# A nanobody against a putative pterin-4-alpha-carbinolamine dehydratase

The surface covered by this nanobody consisted mainly of the target's C-terminal helix, flanked by a strand and nearby loops. The target was a putative pterin-4-alpha-carbinolamine dehydratase from Polynucleobacter, possibly one domain of the full protein.

Target sequence: MQPLITNTQRDHLSVDCPDWKLMSSRDALQKTFVFKNFQEAFSCMSEIAVIAEELNHHPEWFNVWNRLDITLSTHDSDGLTLKDIQLAKAIDRICLKKLLEA

Starting nanobody: QVQLVETGGGLVQAGGSLRLSCVASGGTSSYNLAGWFRQAPGKERDFVAGISESGTLIYYQDSVKGRFTISRDNAKNTVYLQMNSLKPEDTAVYYCKAASSTLSKSIPEYHVWGRGTLVTVSS

A model of the two together, with the target as the first chain:
């Protein structure tokens, strides 16, 4: 079971995970991305899937057309762990590339 | 309307260095993502490097990691590409791109390309 992030790590989320929002209803981070079209959103999801498998840590996500909502939390720990931060950073880098390529 | 102008291209020997600059004018870019692309003769335009508006997120194409550095100076509306250890395969027209991320904002989505600057690396 992964340990929850510390209060110090929580205080640094705005730097480590820019524009990811803490949810009010659960200990999770959420961010929404908008792409040019469905193909670009799905392509980004496909690249995220590869990294998620490598990290053995997977997002909760919702996609409709060009919109992708991603929620990160560690279910076994019932909250945020460093795996969530690691995945958030990887997602941000992948999506930066995809948004610029669109 | 935002306009992008690249400078710093030229002819350089293999192993040499160049610094490209991309100056933005004519607009406000609070949420501008920026990047460099390149197009070698007979090839499609390829992504090289990207940087978020704040500079906290950076991505490099694998072939340039460790040799190229992207940076930005928002006070000057300028994005840079420092290219070191240049190889003949880096020969291309280099294009600057700015794009908005509009999801949680009222700013319209846009994508803007520069006119390009030629980099020739001789062996």
């Amino acid at each position: 079971m992964q340990p929850l992030i510390t209060n110090t790590q929580r205080d640094h989320l705005s730097v480590d995970c820019p524009d990811w929002k803490l949810m009010s209803s659960r200990d999770a981070l959420q961010k929404t991305f908008v792409f040019k079209n469905f193909q670009e959103a799905f392509s980004c999801m496909s690249e995220i899937a590869v990294i998620a498998e490598e990290l053995n840590h997977h997002p909760e996500w919702f996609n409709v057309w060009n919109r992708l909502d991603i929620t990160l939390s560690t279910h076994d720990s019932d909250g945020l762990t460093l795996k969530d931060i690691q995945l958030a950073k990887a997602i941000d880098r992948i999506c930066l590339k995809k948004l610029l390529e669109a | 309307q935002v306009q992008l102008v690249e400078t710093g291209g030229g002819l350089v020997q293999a192993g040499g260095s160049l610094r490209l600059s991309c100056v933005a004018s004519g607009g406000t870019s609070s949420y501008n993502l920026a990047g460099w692309f390149r197009q070698a003769p007979g090839k499609e335009r390829d992504f090289v490097a990207g940087i978020s508006e704040s500079g906290t997120l950076i991505y490099y194409q694998d072939s340039v990691k460790g040799r190229f550095t992207i940076s930005r100076d928002n006070a000057k509306n300028t994005v840079y590409l420092q290219m070191n250890s240049l190889k003949p395969e880096d020969t291309a027209v280099y294009y600057c791109k700015a794009a908005s991320s509009t999801l949680s904002k009222s700013i319209p989505e846009y994508h803007v390309w520069g006119r390009g600057t030629l980099v020739t690396v001789s062996s």

Numbering runs sequentially along each chain, without an antibody scheme. All structures and binding changes came from a prediction model's assessment, with nothing measured in the lab.

At the start, the binder's CDR1 residue L33 and framework residues F37 and F47 lay around target L100. Binder K97, in CDR3, hydrogen-bonded to the backbone of target L100 and A102. Every mutation was in the binder, and each mutant was compared with the parent, the best design up to then.

## G50->D/L57->W/L103->P

In CDR2, G50 grazed target L96 and L100, and L57 lay against target D92. In CDR3, L103 contacted target F33 and V34. The predicted effect was strongly negative, and no reliable pose emerged. A charge beside leucines, a bulky ring or a proline-constrained loop could each have been responsible.

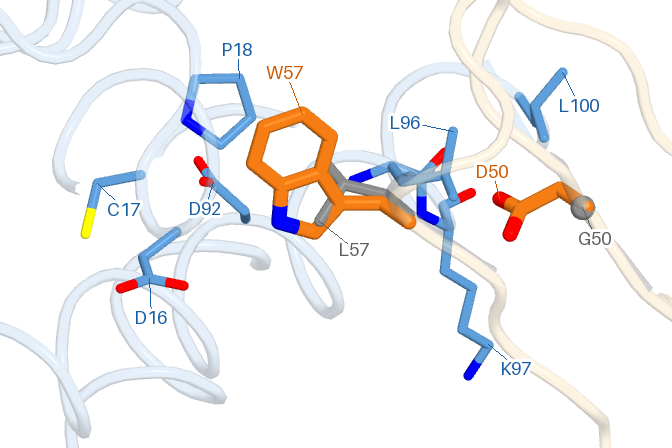
L57->W and G50->D laid onto the earlier pose near target D92, L96 and L100, with old side chains gray, new ones orange and target residues blue. In every panel, a dashed line is a polar contact in that particular model; the discussion ignores those that don't recur across predictions.

## S52->I/Y59->R

In CDR2, S52 brushed target L96 and Y59 rested on target K97. This mutant was predicted to bind more weakly. I52 reached target P18 and L96, while R59 hydrogen-bonded to the backbone of target R93 and I94. However, R59 also brought a positive charge near target K97, and repulsion may have outweighed the gains.

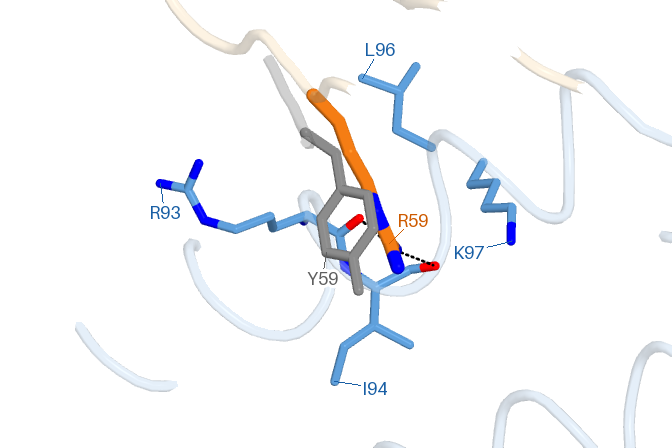
Y59->R with target R93, I94, L96 and K97.

## I51->L/S52->G

Both CDR2 residues lightly touched target L96, and I51 also grazed target L100. The pair was expected to reduce affinity. The replacements still only skimmed L96, and binder E53 now sat near target D19, a possibly unfavorable meeting of negative charges.

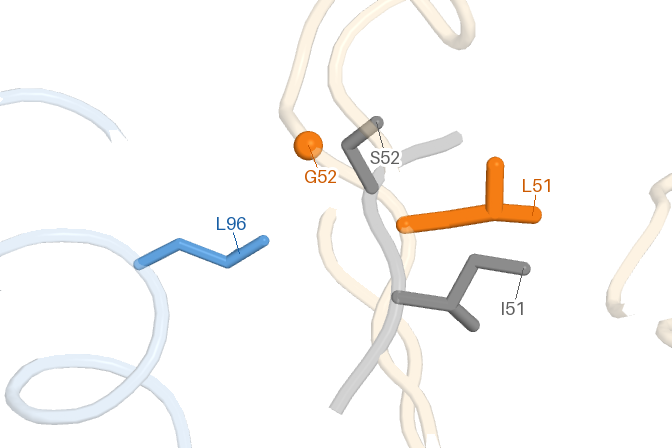
I51->L and S52->G with target L96.

## T56->L/L57->M/I58->E

Along CDR2, T56 grazed target P18, L57 contacted target D92, and I58 skimmed target R93 and L96. The mutant was inferior by the score. M57 added target R93, and binder Y110 gained target F35 and K36. But E58 made no lasting contact and binder F47 left target K97, suggesting that the new packing came at a cost.

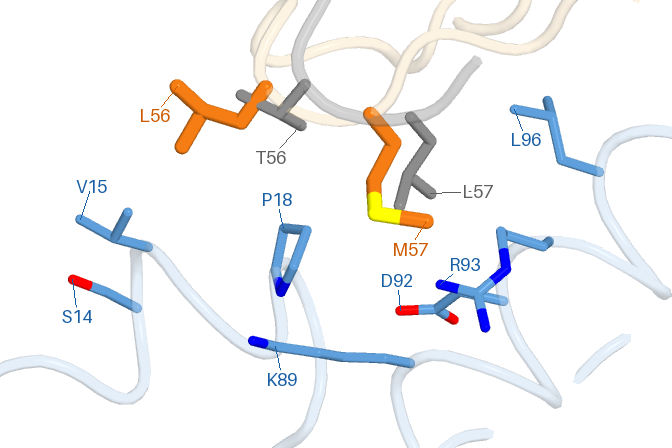
L57->M and T56->L with target S14, V15, D92 and R93.

## S52->N/I107->L/E109->I

S52 brushed target L96. In CDR3, I107 had no stable contact and E109 grazed target K36. The mutant was predicted to bind more tightly and became the parent. I109 settled on target V34 and binder T56 on target P18, while N52 remained peripheral and L107 made no lasting contact. Nonpolar packing on the strand was a plausible benefit, though no mutation was tested alone.

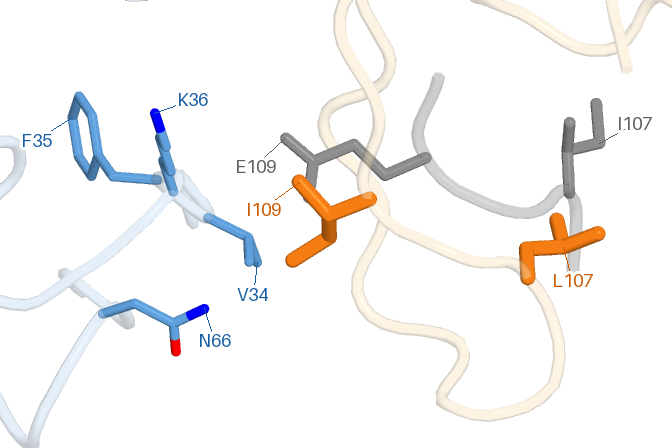
E109->I and I107->L with target V34, F35, K36 and N66.

## G50->L/L57->Y/Y59->F

In CDR2, G50 skimmed target L96 and L100, L57 lay on target D92 and L96, and Y59 on target K97. By the model, this mutant was much less likely to bind. L50 pressed against target L96, K97 and L100, Y57 added target P18, and F59 moved to target R93. The extra bulk may have crowded the helix.

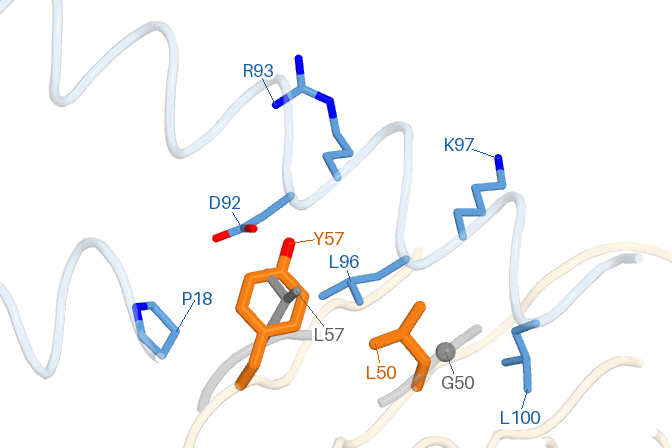
L57->Y and G50->L with target P18, D92, L96 and L100.

## T102->R/L103->Y

In CDR3, T102 grazed target V34, and L103 now rested on target T32. Predicted binding was essentially unchanged, and the parent stayed. Y103 spread over target V34, F35 and K36, but R102 found no steady partner and binder H111 lost its packing on target A102. Gains and losses may have cancelled.

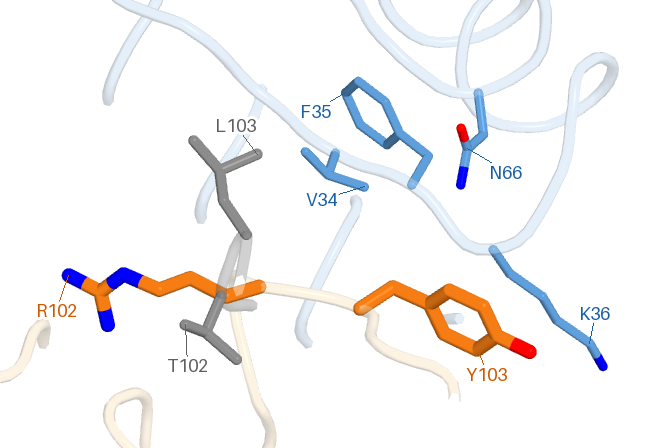
L103->Y and T102->R with target V34, F35 and K36, the old binder laid onto the new pose.

## L57->W/T102->N

L57 contacted target D92 and L96, while T102 lightly touched target V34. These mutations were expected to reduce affinity sharply. N102 kept the light touch, but W57 left D92 to lie on target L96 and L100. The indole may have been too large for the leucine's place.

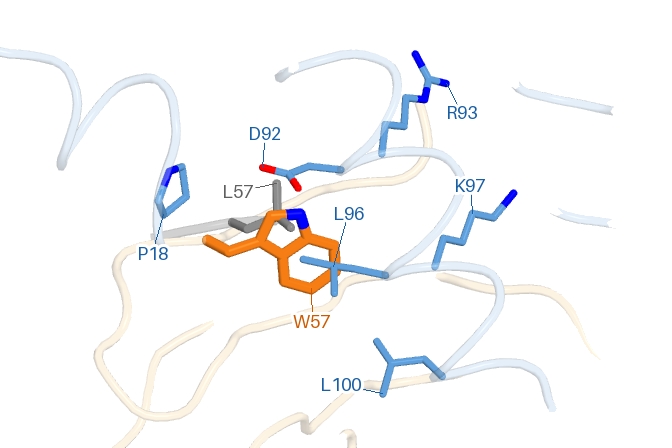
L57->W with target D92, L96 and L100.

## L57->A/K97->L

L57 lay on target D92 and L96. Binder K97 packed against target L100 and hydrogen-bonded to the backbone of target L100 and A102. The mutant was far inferior by the score. A57 retained only D92, and L97 kept the packing without the bonds. Losing the lysine's amino group, well suited to carbonyls at a helix end, probably mattered, though the shorter A57 may have too.

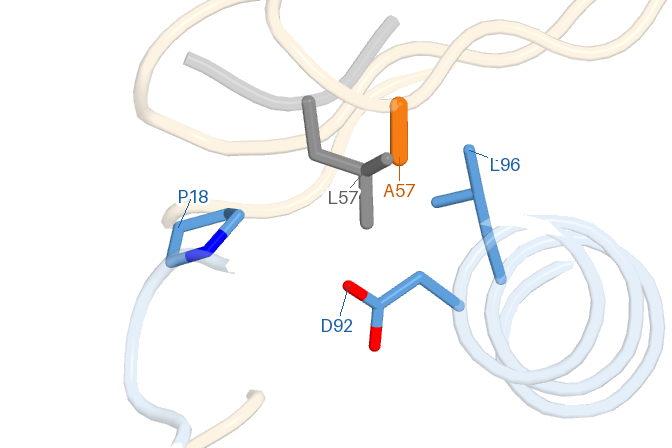
L57->A with target P18, D92 and L96.

## I58->W/H111->L

I58 grazed target L96. H111, in CDR3, contacted target A102 and hydrogen-bonded to the backbone of target L99. The predicted effect was negative. W58 remained marginal, L111 kept only the packing, and binder T56 left target P18. Leucine's side chain cannot hydrogen-bond, which may explain part of the decline.

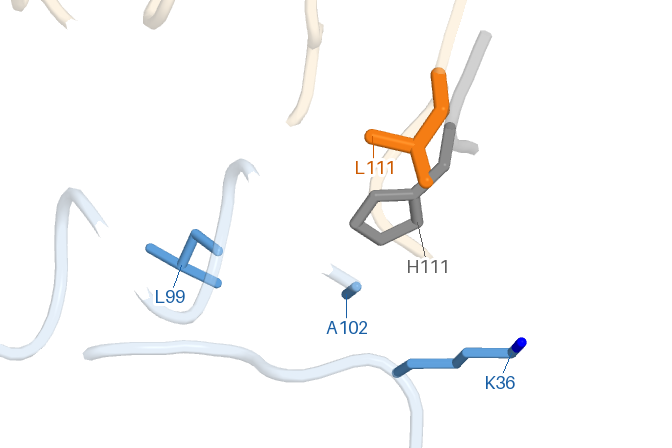
H111->L with target K36, L99 and A102.

## A34->S/L57->F/S101->L

A34, in CDR1, brushed target L100, and L57 lay on target D92 and L96. S101, in CDR3, contacted target L99 and hydrogen-bonded to the backbone of target V34. The model judged this mutant far less likely to bind and could not place it confidently. Removing the serine hydroxyl or adding a ring at 57 might have been the cause.

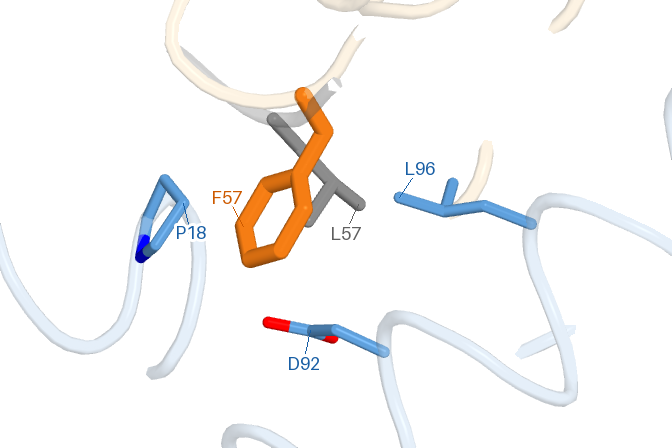
L57->F with target P18, D92 and L96.

## L57->T/L103->Y

L57 contacted target D92 and L96, and L103 contacted target T32. The pair was expected to enhance affinity and was carried forward. T57 touched target D92, R93 and L96, while Y103 covered target V34 and F35 and formed a backbone-to-backbone hydrogen bond with V34. A compact, partly polar threonine plausibly suited this mixed patch. Y103 had brought no net gain alongside R102, so the credit could not be divided.

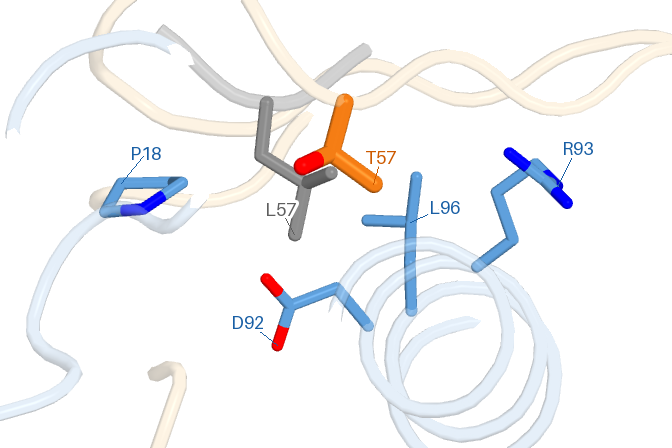
L57->T with target D92, R93 and L96.

## N32->D/A34->V

In CDR1, N32 had no lasting contact and A34 grazed target L100. The predicted effect was positive, making this the new parent. Both positions kept their contact patterns, though binder Y59 gained target R93. The contacts offered little explanation for the improvement.

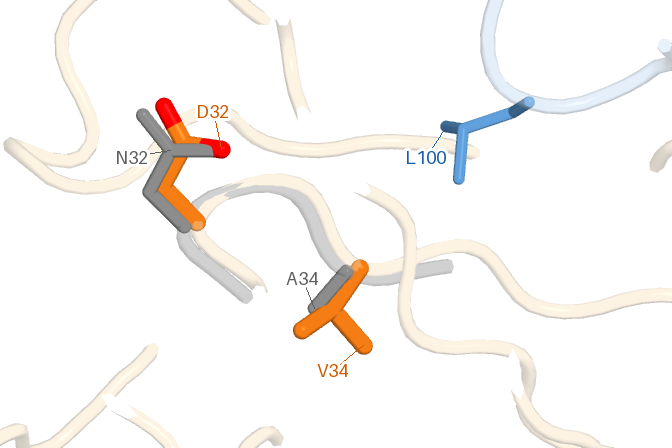
A34->V and N32->D with target L100.

## N52->S/H111->G

N52 skimmed target P18 and L96, and H111 now only brushed target A102. Weaker binding was predicted. S52 grazed just L96 and G111 lost contact. Binder I109 and Y110 reached target K36, but binder Y103 lost its backbone bond and its packing on target F35 and K36. A flexible glycine may have let CDR3 rearrange.

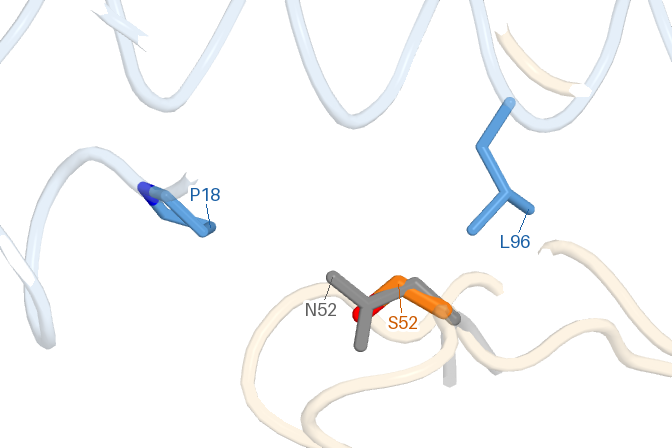
N52->S with target P18 and L96.

## G35->N/T57->F

G35, in CDR1, lightly touched target L100, and T57 lay on target D92, R93 and L96. Affinity was expected to fall steeply, and no dependable pose was found. Both mutations added volume near the helix, where room was probably scarce.

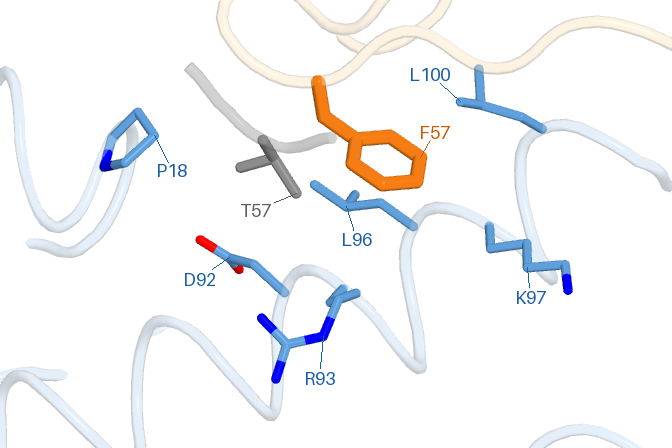
T57->F with target D92, R93, L96 and L100.

## A99->Y/S100->N

Both CDR3 residues grazed target L99, and A99 also brushed target L100. This mutant was predicted to bind much more weakly. Y99 packed on target L99, but N100 had no steady contact. Binder K97 lost its packing on target L100 and binder Y103 its backbone bond, suggesting that the larger residues displaced the loop.

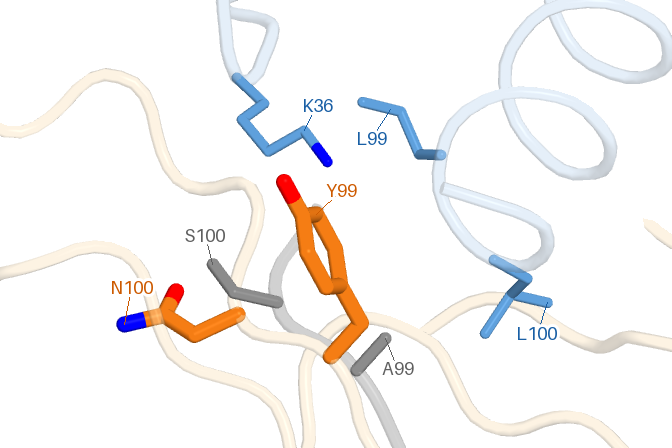
A99->Y and S100->N with target K36, L99 and L100.

## L33->V/V34->I/Y59->W

In CDR1, L33 rested on target L99 and L100, and V34 grazed target L100. Y59 contacted target R93 and K97. The score placed this mutant far below the parent. The pose shifted, with W59 covering target L96, K97 and L100 and hydrogen-bonding to target E101. Binder T57 lost target D92 and L96, and binder D32 and E53 approached target D19. Lost packing and charge repulsion probably outweighed the new contacts.

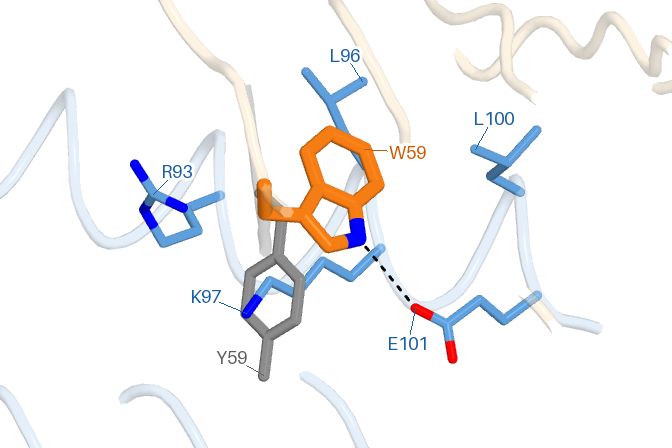
Y59->W with target L96, K97, L100 and E101.

## T56->K/S101->F/T102->Y

T56 lay on target V15, while S101 and T102 skimmed target L99 and V34, respectively. A large negative effect was predicted. K56 moved to target P18, F101 packed on target L99, and Y102 found no stable partner. Binder Y103 lost its backbone bond and its contact with target F35, perhaps because the neighboring rings distorted CDR3.

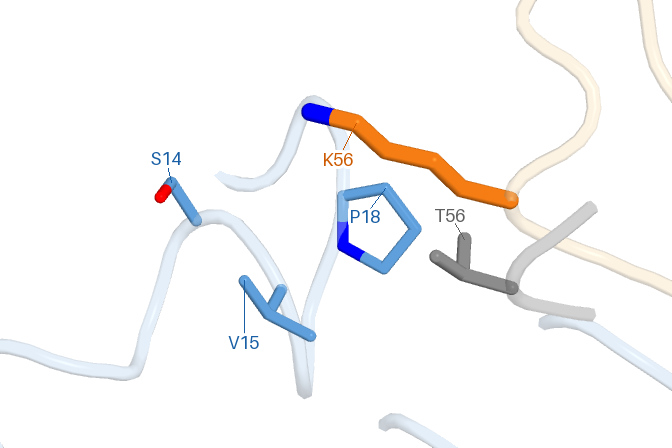
T56->K with target S14, V15 and P18.

## The final design

The best design carried N32->D/A34->V/S52->N/L57->T/L103->Y/I107->L/E109->I. It was predicted to bind much more tightly than the starting nanobody, with a confidently modelled interface.

Final sequence: QVQLVETGGGLVQAGGSLRLSCVASGGTSSYDLVGWFRQAPGKERDFVAGINESGTTIYYQDSVKGRFTISRDNAKNTVYLQMNSLKPEDTAVYYCKAASSTYSKSLPIYHVWGRGTLVTVSS

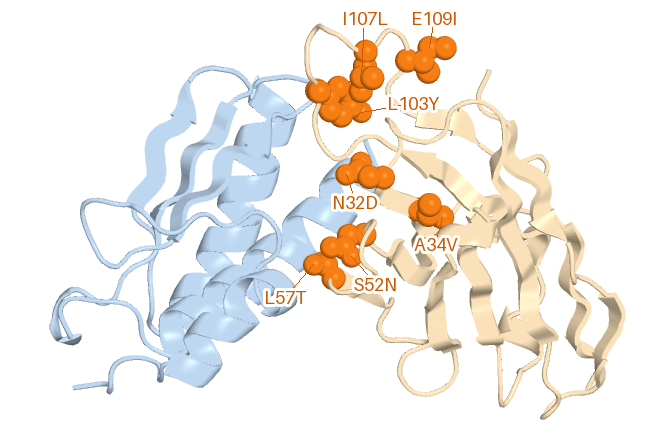
The final complex, with the target pale blue, the binder pale orange and side chains that differ from the start as orange spheres.

## What this target wants from a binder

The predictions favored nonpolar cover for the end of the target helix, with binder L33 on target L99 and L100, and binder F37 and F47 around target L100 and E101. Beside them, binder K97 supplied a hydrogen-bond donor for the backbone of target L100 and A102.

Further along the helix, the favored design placed a compact threonine at binder 57 against target D92, R93 and L96, and binder Y59 against target R93 and K97. Binder T56 met target V15. At the strand, binder Y103 combined aromatic packing on target V34, F35 and K36 with a backbone bond to V34.

The predictions disfavored every mutant with an aromatic residue at binder 57, a replacement for G35 or G50, or a bulky residue at 99 or 101. They also suggested keeping H111 and avoiding like charges near target K97 and D19. Because mutations always came in groups, these preferences remained inferences. Added contacts often accompanied weaker predicted binding, so preserving the fit along helix and strand appeared to matter more than adding bulk.